How does a nanobody grip a surface where greasy side chains lie among polar and charged ones? The site on this target, a globin from Myxococcia, mixes helix and loop, with methionines and a tryptophan alongside glutamine, arginines and acidic residues. A binder must cover the nonpolar parts without leaving buried polar groups unpaired. The structures and outcomes described here are all computational predictions, untested by experiment.

Target sequence: MNDPTPPESPYLRLGKEEGIRRLVELFYQYMSELPEAATIRNMHAEDISPMEDKLTVFLTGWMGGPERYRERFGRVIIPAAHEPYPIGSAERDQWLLCMRHALDAVEAEPDLIEMLMPAFTQMAEMCRTIDD

Starting nanobody: EVQLVESGGGLVQPGGSLTLSCAASGSILRINIMAWYRQAPGKKRELVAGIVNDGTARYMDSVKGRFTISRDNAKNSVYLQMNSLRAEDTAVYYCTAMAETEEPGYPEVYWGQGTLVTVSS

Folding the sequences together gives this model.
């Protein structure tokens, strides 16, 4: 990029909603396949399709996509009604591991990964339901 | 560019109190999360307390009941009231924020430079 336009959002750099859906699919695929993610995988329902759709829609708005999340954004960016699963530090770390693998698999640029992983870490910390 | 400036650190006796403050400045549209982390020598940096824009707060177990996090959205500021301090609370405390700026218009994470809290007799 060689002009003074605003930097591309993560939404655009990941390929809009379609690319983010692919990222989310890979994320859940790694959750299912990695031995290191067994604990968080066992918390998930047998059918993960509703979770994939919810995360895709959430990340789309969070990453600079369609405004409907930003317009409704006056309350909580991290859902207060998060799933009733017990989520501690091990589960946070497993979540982040799966997301890092998914970002690598979609070949996200290193600077994008460096920007996103700290944000994912803060989001995951705030979603914990177990103090440990 | 967003800058976080911490203040309020210092030397205090066990059982004492300190209030840490952090103000964010810059072209900020919204701050989604503000939090305090700490890092003691030889240890990994760890979350102490965090607060989202609706006021929902999260605390590590060892500080529950002793520390209170609060934020003032109008001032883009976060505070950590630390009571009943212990030697184990000695660390550099870092303010952090996940904030949206006008450019690029999506959340990024920013860190302050840290403020030292020493709890010593």
């Amino acid at each position: 990029m060689n002009d003074p336009t605003p930097p591309e959002s993560p939404y655009l750099r990941l390929g809009k909603e379609e690319g983010i859906r692919r990222l989310v699919e890979l994320f859940y695929q790694y959750m299912s396949e990695l031995p290191e993610a067994a604990t968080i995988r066992n918390m998930h329902a047998e059918d993960i399709s509703p979770m994939e759709d919810k995360l895709t829609v959430f990340l789309t708005g969070w990453m600079g996509g369609p405004e409907r999340y930003r317009e409704r954004f006056g309350r909580v960016i991290i859902p207060a009604a998060h799933e009733p699963y017990p989520i501690g530090s091990a589960e946070r770390d497993q979540w982040l591991l799966c997301m890092r693998h998914a970002l690598d698999a979609v070949e996200a640029e290193p600077d994008l990964i460096e920007m996103l992983m700290p944000a994912f870490t803060q989001m995951a910390e705030m979603c914990r339901t177990i103090d440990d | 560019e967003v800058q976080l400036v911490e203040s309020g650190g210092g030397l205090v006796q066990p059982g004492g109190s300190l209030t840490l403050s952090c103000a964010a400045s810059g072209s900020i549209l919204r701050i989604n999360i503000m939090a305090w982390y700490r890092q003691a020598p030889g240890k990994k940096r760890e979350l102490v307390a965090g607060i989202v824009n609706d006021g929902t707060a999260r605390y590590m177990d060892s500080v529950k009941g002793r520390f209170t996090i609060s934020r003032d959205n109008a001032k883009n500021s976060v505070y950590l009231q630390m009571n009943s301090l212990r030697a184990e609370d000695t660390a550099v405390y870092y303010c952090t924020a996940m904030a949206e700026t006008e450019e690029p218009g999506y959340p990024e994470v920013y860190w302050g430079q840290g403020t030292l809290v020493t709890v010593s007799s």

Numbering runs sequentially along each chain, without an antibody scheme. Initially, the binder's CDR3 loop lies against target Trp62, Met63, Ala119 and Gln122, while CDR1 and CDR2 meet target Met126. Each step mutates the incumbent, the best design so far. Mutated residues are always the binder's, and the residues they touch are the target's.

Problem: Step 1 makes Asn32→Pro and Ile33→Phe in CDR1 and Asp54→Phe in CDR2. Asn32 has no steady contact, Ile33 rests on Met126, and Asp54 grazes Arg75 and Val76. How does the design fare?

Solution: It ranks far worse, with no reliable placement on the target. Phenylalanine may fit poorly against Met126, or proline may distort CDR1, but the effects cannot be separated.

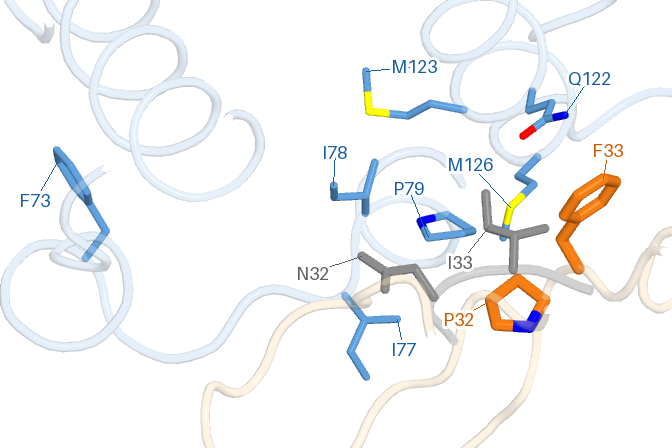
Ile33→Phe and Asn32→Pro are shown near target Phe73, Ile77 and Met126, with old side chains gray, new ones orange and target residues blue. These views use one predicted model apiece and draw its polar contacts as dashes; the text goes by what most predictions agree on, which may be fewer bonds.

Problem: Step 2 changes the same residues, of which only Ile33 presses against the target. What do Asn32→Phe, Ile33→Asp and Asp54→Tyr do?

Solution: The variant ranks far worse, and its contacts are uncertain. A carboxylate against nonpolar Met126 is a plausible cost, though either new ring could contribute.

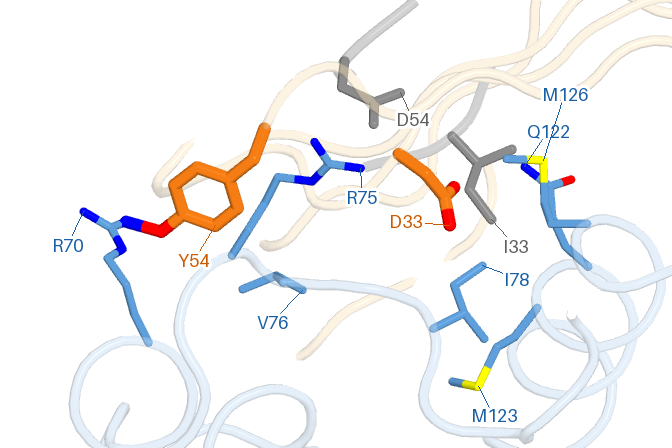
Ile33→Asp and Asp54→Tyr appear with target Arg75, Val76 and Met126.

Problem: Step 3 makes Val109→Gln in CDR3, where valine lies against Ala119 and Gln122. What follows?

Solution: This mutation alone ranks far worse and leaves no dependable pose. The small helical patch probably prefers hydrocarbon to an amide that needs hydrogen-bond partners.

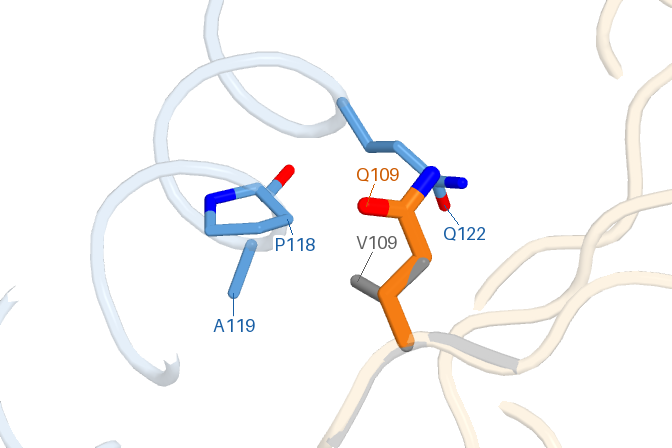
Val109→Gln is overlaid on the earlier pose beside target Pro118, Ala119 and Gln122.

Problem: Step 4 combines Ile33→Leu with Gly50→Arg and Arg58→His in CDR2. All three old residues reach Met126, the glycine only faintly. Arg58 also lies against the like-charged Arg128 and forms a salt bridge with Asp131. How does the combination rank?

Solution: It ranks far worse, and no clear interface emerges. Losing the salt bridge and crowding an arginine into glycine's space are both possible causes.

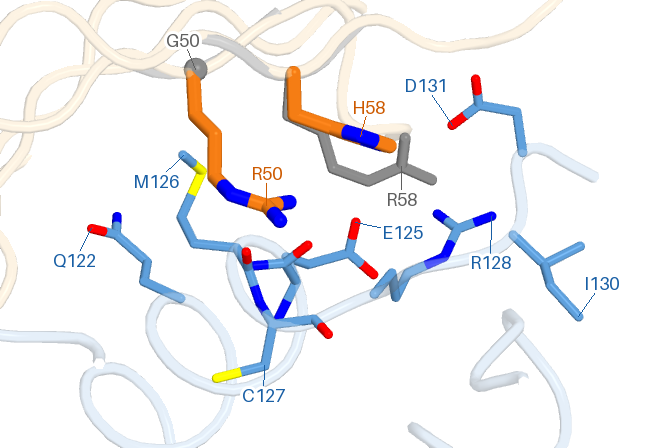
Arg58→His and Gly50→Arg are overlaid on the earlier pose near target Met126, Arg128 and Asp131.

Problem: Step 5 makes Glu100→His at a CDR3 position with no steady target contact. What is the effect?

Solution: The design ranks worse, with an uncertain pose. The starting contacts do not explain why.

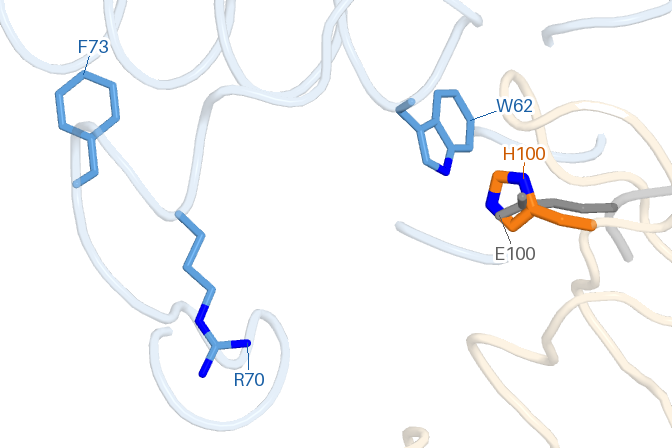
Glu100→His is shown with target Trp62, Arg70 and Phe73.

Problem: Step 6 joins Gly105→Trp, Glu108→Ile and Val109→Gln in CDR3. Gly105 has no regular partner, Glu108 brushes Met115, and Val109 meets Ala119 and Gln122. Where does this land?

Solution: The result ranks far worse and cannot be placed reliably. Val109→Gln is damaging by itself, so it may account for the drop, and the other mutations do not rescue it.

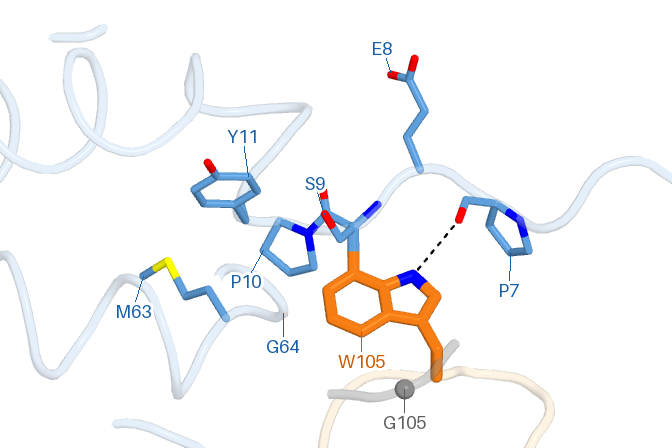
Gly105→Trp appears near target Pro7, Pro10 and Met63.

Problem: Step 7 makes Pro107→Asp, replacing a CDR3 ring that rests on Trp62. What happens?

Solution: It ranks worse, without a trustworthy pose. Aspartate is probably a poor partner for the tryptophan's nonpolar face, and the loop also loses proline's stiffness.

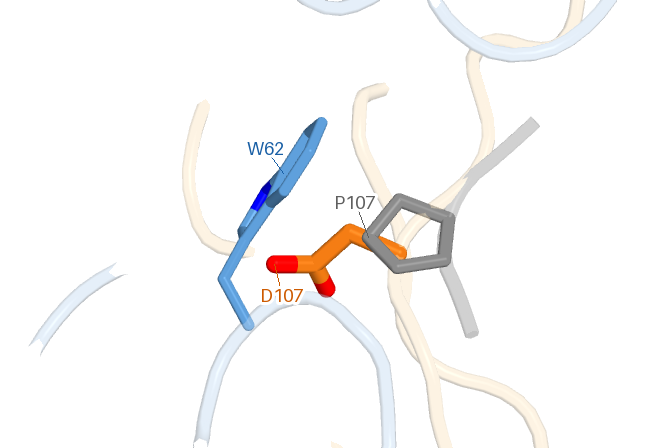
Pro107→Asp is shown beside target Trp62.

Problem: Step 8 introduces Asn32→Tyr, Ile33→Phe and Arg58→Phe. Asn32 lacks a steady partner, Ile33 and Arg58 share Met126, and Arg58 also meets Arg128 and Asp131. How do the aromatic rings fare?

Solution: Together they rank far worse, leaving the interface unresolved. Phe58 removes a positive charge near target Arg128 but cannot pair with Asp131, and the added bulk may fit badly.

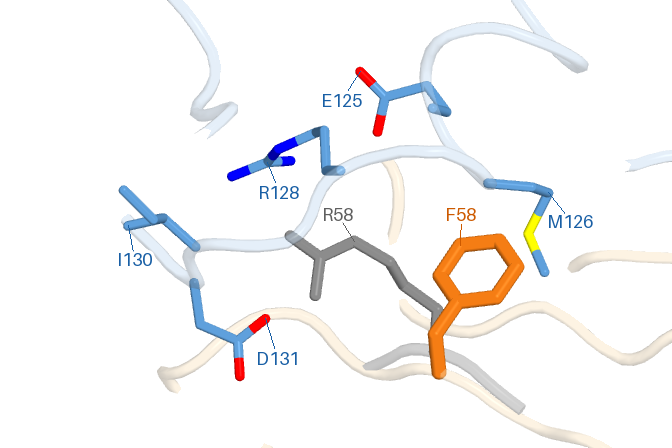
Arg58→Phe is overlaid on the earlier pose with target Met126, Arg128 and Asp131.

Problem: Step 9 makes Glu108→Tyr, where glutamate only skims Met115. How does it compare?

Solution: It ranks about the same and is not kept. Tyr108 settles against Met115, and the binder's framework Tyr37 gains contact with target Glu125. Added contact evidently does not guarantee a better rank.

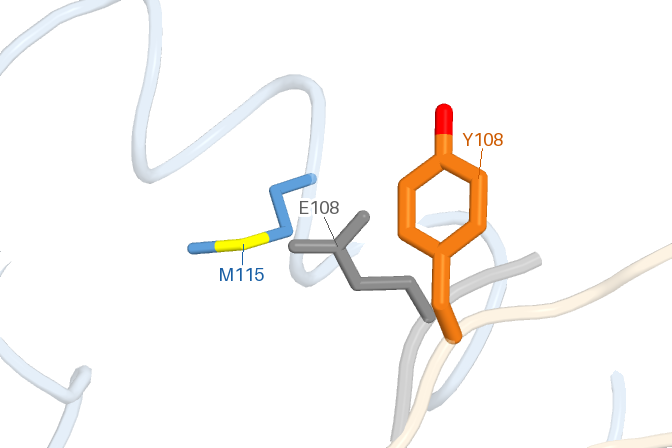
Glu108→Tyr is shown beside target Met115.

Problem: Step 10 makes Thr96→Ile, Met98→Leu and Tyr106→Asp in CDR3. Thr96 hydrogen-bonds to Gln122, Met98 touches Trp62, Ala119 and Gln122, and Tyr106 lies against Ser9, Pro10, Met63 and Met115. What results?

Solution: The variant ranks far worse, with no credible pose. Isoleucine lacks threonine's hydroxyl, and aspartate puts a charge where a ring covers largely nonpolar surface. Either could matter, as could the branching of Leu98.

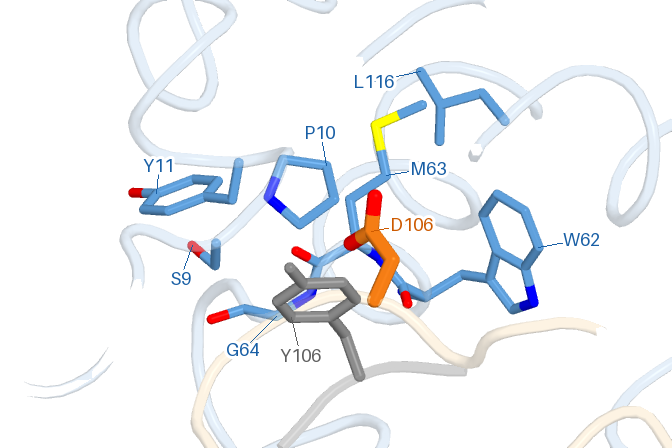
Tyr106→Asp is overlaid on the earlier pose near target Ser9, Pro10 and Met63.

Problem: Step 11 makes Gly50→Asn, where glycine lightly touches Met126. What does a side chain do here?

Solution: The design ranks far worse, and its placement is uncertain. There may be little room at this position, which would also fit the result with arginine in step 4.

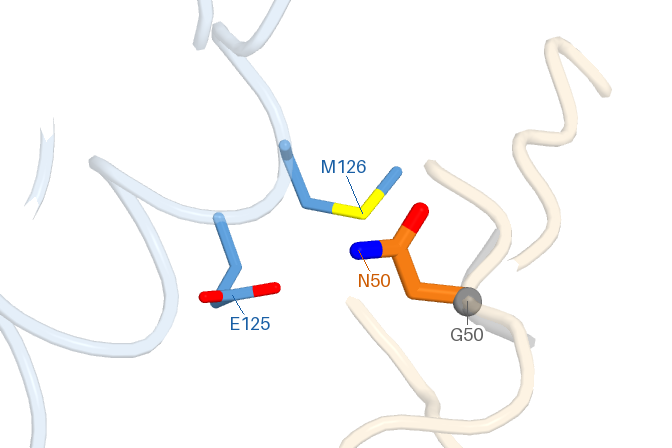
Gly50→Asn is overlaid on the earlier pose beside target Glu125 and Met126.

Problem: Step 12 combines Val52→Leu, Arg58→Asn and Tyr106→Phe. Val52 in CDR2 grazes Met126, Arg58 meets Met126, Arg128 and Asp131, and Tyr106 covers the patch around Pro10 and Met63. How does this set rank?

Solution: It ranks far worse and yields no reliable contacts. Each variant lacking Arg58 has fared badly, suggesting that its salt bridge or packing matters, but each carries other mutations too.

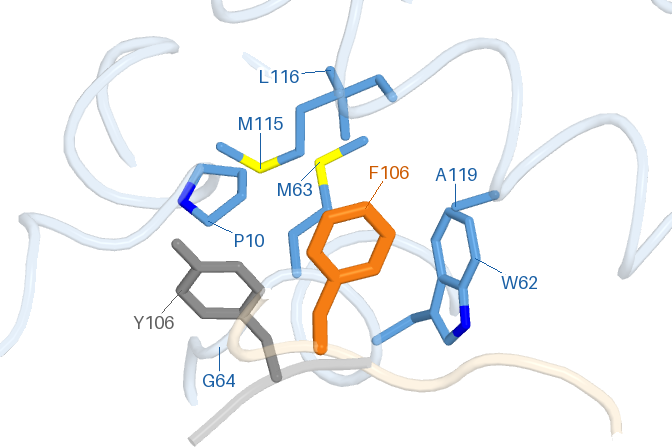
Tyr106→Phe appears with target Pro10, Met63 and Met115.

Problem: Step 13 makes Val109→Thr, exchanging a methyl for a hydroxyl beside Ala119 and Gln122. Does the rank move?

Solution: The design ranks far worse, with no settled pose. Threonine is nearly valine's shape, so this result and the glutamine one point to polarity as the likely trouble.

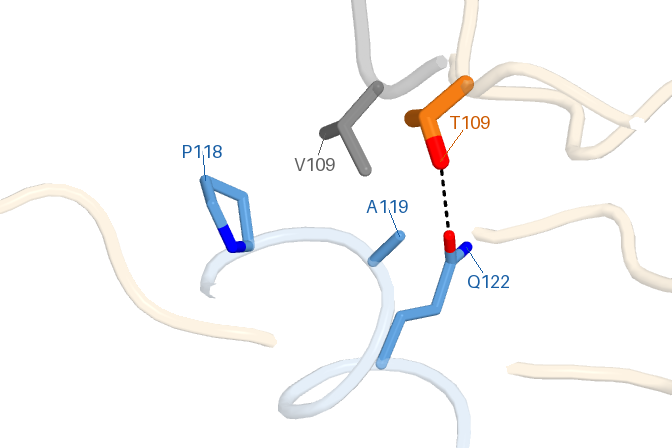
Val109→Thr is shown with target Pro118, Ala119 and Gln122.

Problem: Step 14, still on the starting design, makes Tyr106→Trp, Pro107→Tyr and Val109→Leu. Tyr106 touches Ser9, Pro10, Met63 and Met115, Pro107 touches Trp62, and Val109 touches Ala119 and Gln122. What do larger side chains do?

Solution: The design ranks far better and becomes the incumbent. Trp106 gives up Met115 but spreads across Pro7, Glu8, Ser9, Pro10 and Met63. Tyr107 lies against Trp62 and Phe73, and its backbone hydrogen-bonds to that of Trp62. Leu109 adds Pro118 to valine's contacts.

Elsewhere, binder Tyr37 gains a hydrogen bond to target Gln122, and binder Arg58 gains one to the backbone of target Arg128, although binder Arg30 now approaches the like-charged target Arg70. Broader aromatic and aliphatic coverage probably drives the gain, but no single mutation can be credited.

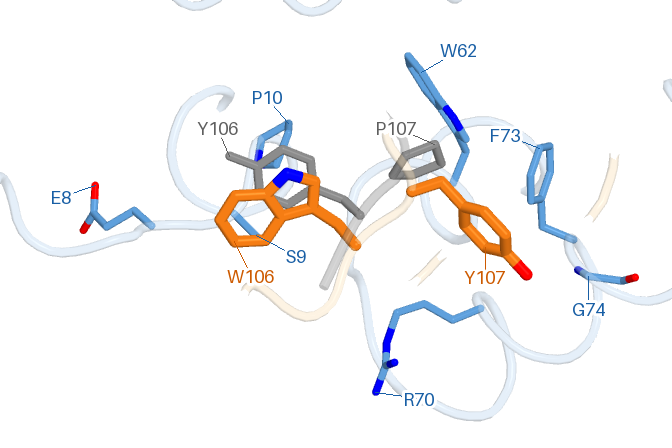
Tyr106→Trp and Pro107→Tyr appear with target Glu8, Pro10, Trp62 and Phe73.

Problem: Step 15 makes Thr56→Val in CDR2, with Gly105→Tyr and Trp106→His. Thr56 brushes Ile77, Gly105 skims Gly64 and Arg70, and Trp106 covers Pro7 through Pro10 and Met63. How does this compare?

Solution: It ranks far worse and is discarded. The pose shifts, with Val56 against Ile77, Tyr105 on Glu8 through Pro10, and His106 on Met115. Binder Ser62 gains a backbone hydrogen bond to target Asp131, but binder Tyr37 and Tyr107 lose their bonds to Gln122 and Trp62. The smaller, more polar histidine may anchor the loop poorly, or Tyr105 may displace it.

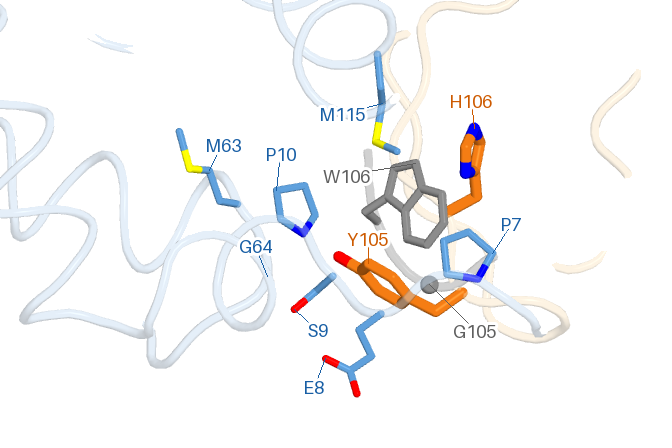
Trp106→His and Gly105→Tyr are shown near target Pro10, Met63 and Met115, with the old binder laid onto the new pose.

Problem: Step 16 makes Pro104→Arg in CDR3, where proline has no lasting contact. What is the outcome?

Solution: The variant ranks better and takes over as incumbent. Arg104 only grazes Pro7, and binder Glu100 no longer sits close to the like-charged target Glu67. So slight a contact explains little, but a freer loop or eased repulsion may help.

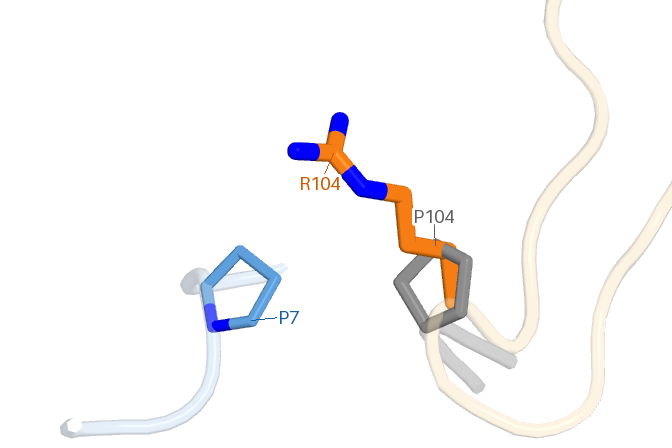
Pro104→Arg is shown beside target Pro7.

Problem: Step 17 makes Ala57→Arg in CDR2, with Glu102→Arg and Gly105→Gln in CDR3. Ala57 and Glu102 have no steady partners, and Gly105 just reaches Gly64. How does the design rank?

Solution: It ranks better, and all three mutations carry forward. The backbone of Gln105 hydrogen-bonds to Arg70, while neither new arginine holds a target contact. The gain may reflect loop geometry or overall charge, and this step cannot distinguish them.

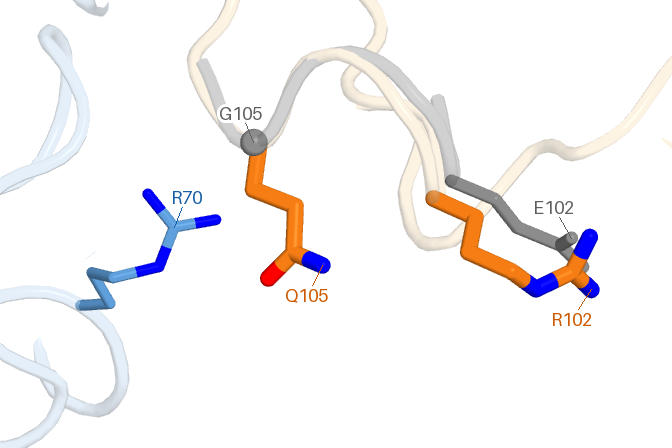
Gly105→Gln and Glu102→Arg appear with target Arg70.

Problem: Step 18 makes Asn32→Asp, Ile33→Val and Glu100→Gly. In this incumbent, Asn32 hydrogen-bonds to the backbone of Gly74, Ile33 rests on Gln122 and Met126, and Glu100 forms a salt bridge with Arg70. What follows?

Solution: The design ranks worse, so the incumbent stays. In a shifted pose, Asp32 and Gly100 have no steady contacts, Val33 moves to Ile77, and binder Gln105 loses its bond to Arg70. The lost polar links probably help position the loops, though the smaller Val33 may also contribute to the drop.

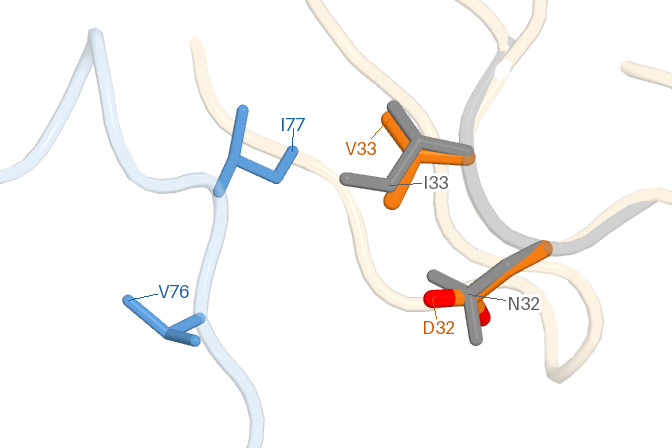
Ile33→Val and Asn32→Asp are shown near target Val76 and Ile77, with the old binder laid onto the new pose.

The best design is the one from step 17, which ranks far better than the start and has a confidently predicted interface. It carries Ala57→Arg, Glu102→Arg, Pro104→Arg, Gly105→Gln, Tyr106→Trp, Pro107→Tyr and Val109→Leu.

Final sequence: EVQLVESGGGLVQPGGSLTLSCAASGSILRINIMAWYRQAPGKKRELVAGIVNDGTRRYMDSVKGRFTISRDNAKNSVYLQMNSLRAEDTAVYYCTAMAETRERQWYELYWGQGTLVTVSS

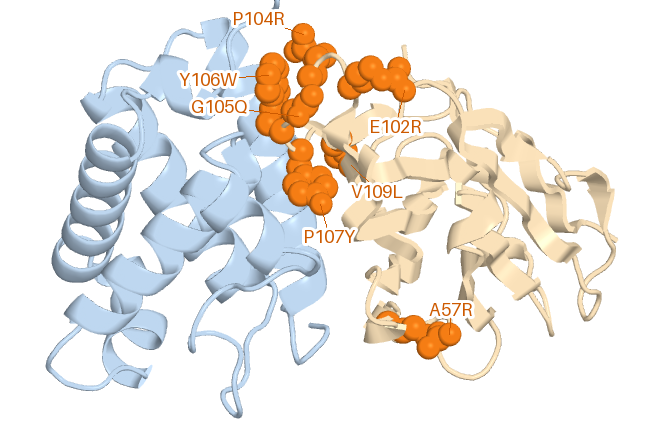
The whole final complex shows the target in pale blue and the binder in pale orange, with side chains that differ from the start as orange spheres.

Against this target, the predictions favor a CDR3 with broad nonpolar coverage. As a set, they favor tryptophan at binder position 106 over target Pro7 through Pro10 and Met63, tyrosine at 107 against target Trp62, and leucine at 109 beside target Pro118. Binder Met98 and Ile33 extend that packing to target Ala119, Gln122 and Met126.

Around it, the favored design supplies polar partners: binder Tyr37 and Thr96 for target Gln122, binder Glu100 and the Gln105 backbone for target Arg70, and binder Asn32 for the backbone of target Gly74. Binder Arg58 and Arg30 form salt bridges with target Asp131 and Glu67, respectively, and arginine is preferred to proline at binder position 104.

Single mutations in the binder argue against polar side chains at 109, aspartate at 107, histidine at 100 and asparagine in place of Gly50. Less certainly, because the evidence comes from combinations, the predictions also discourage replacing Ile33 or Arg58, or putting a smaller polar residue at 106.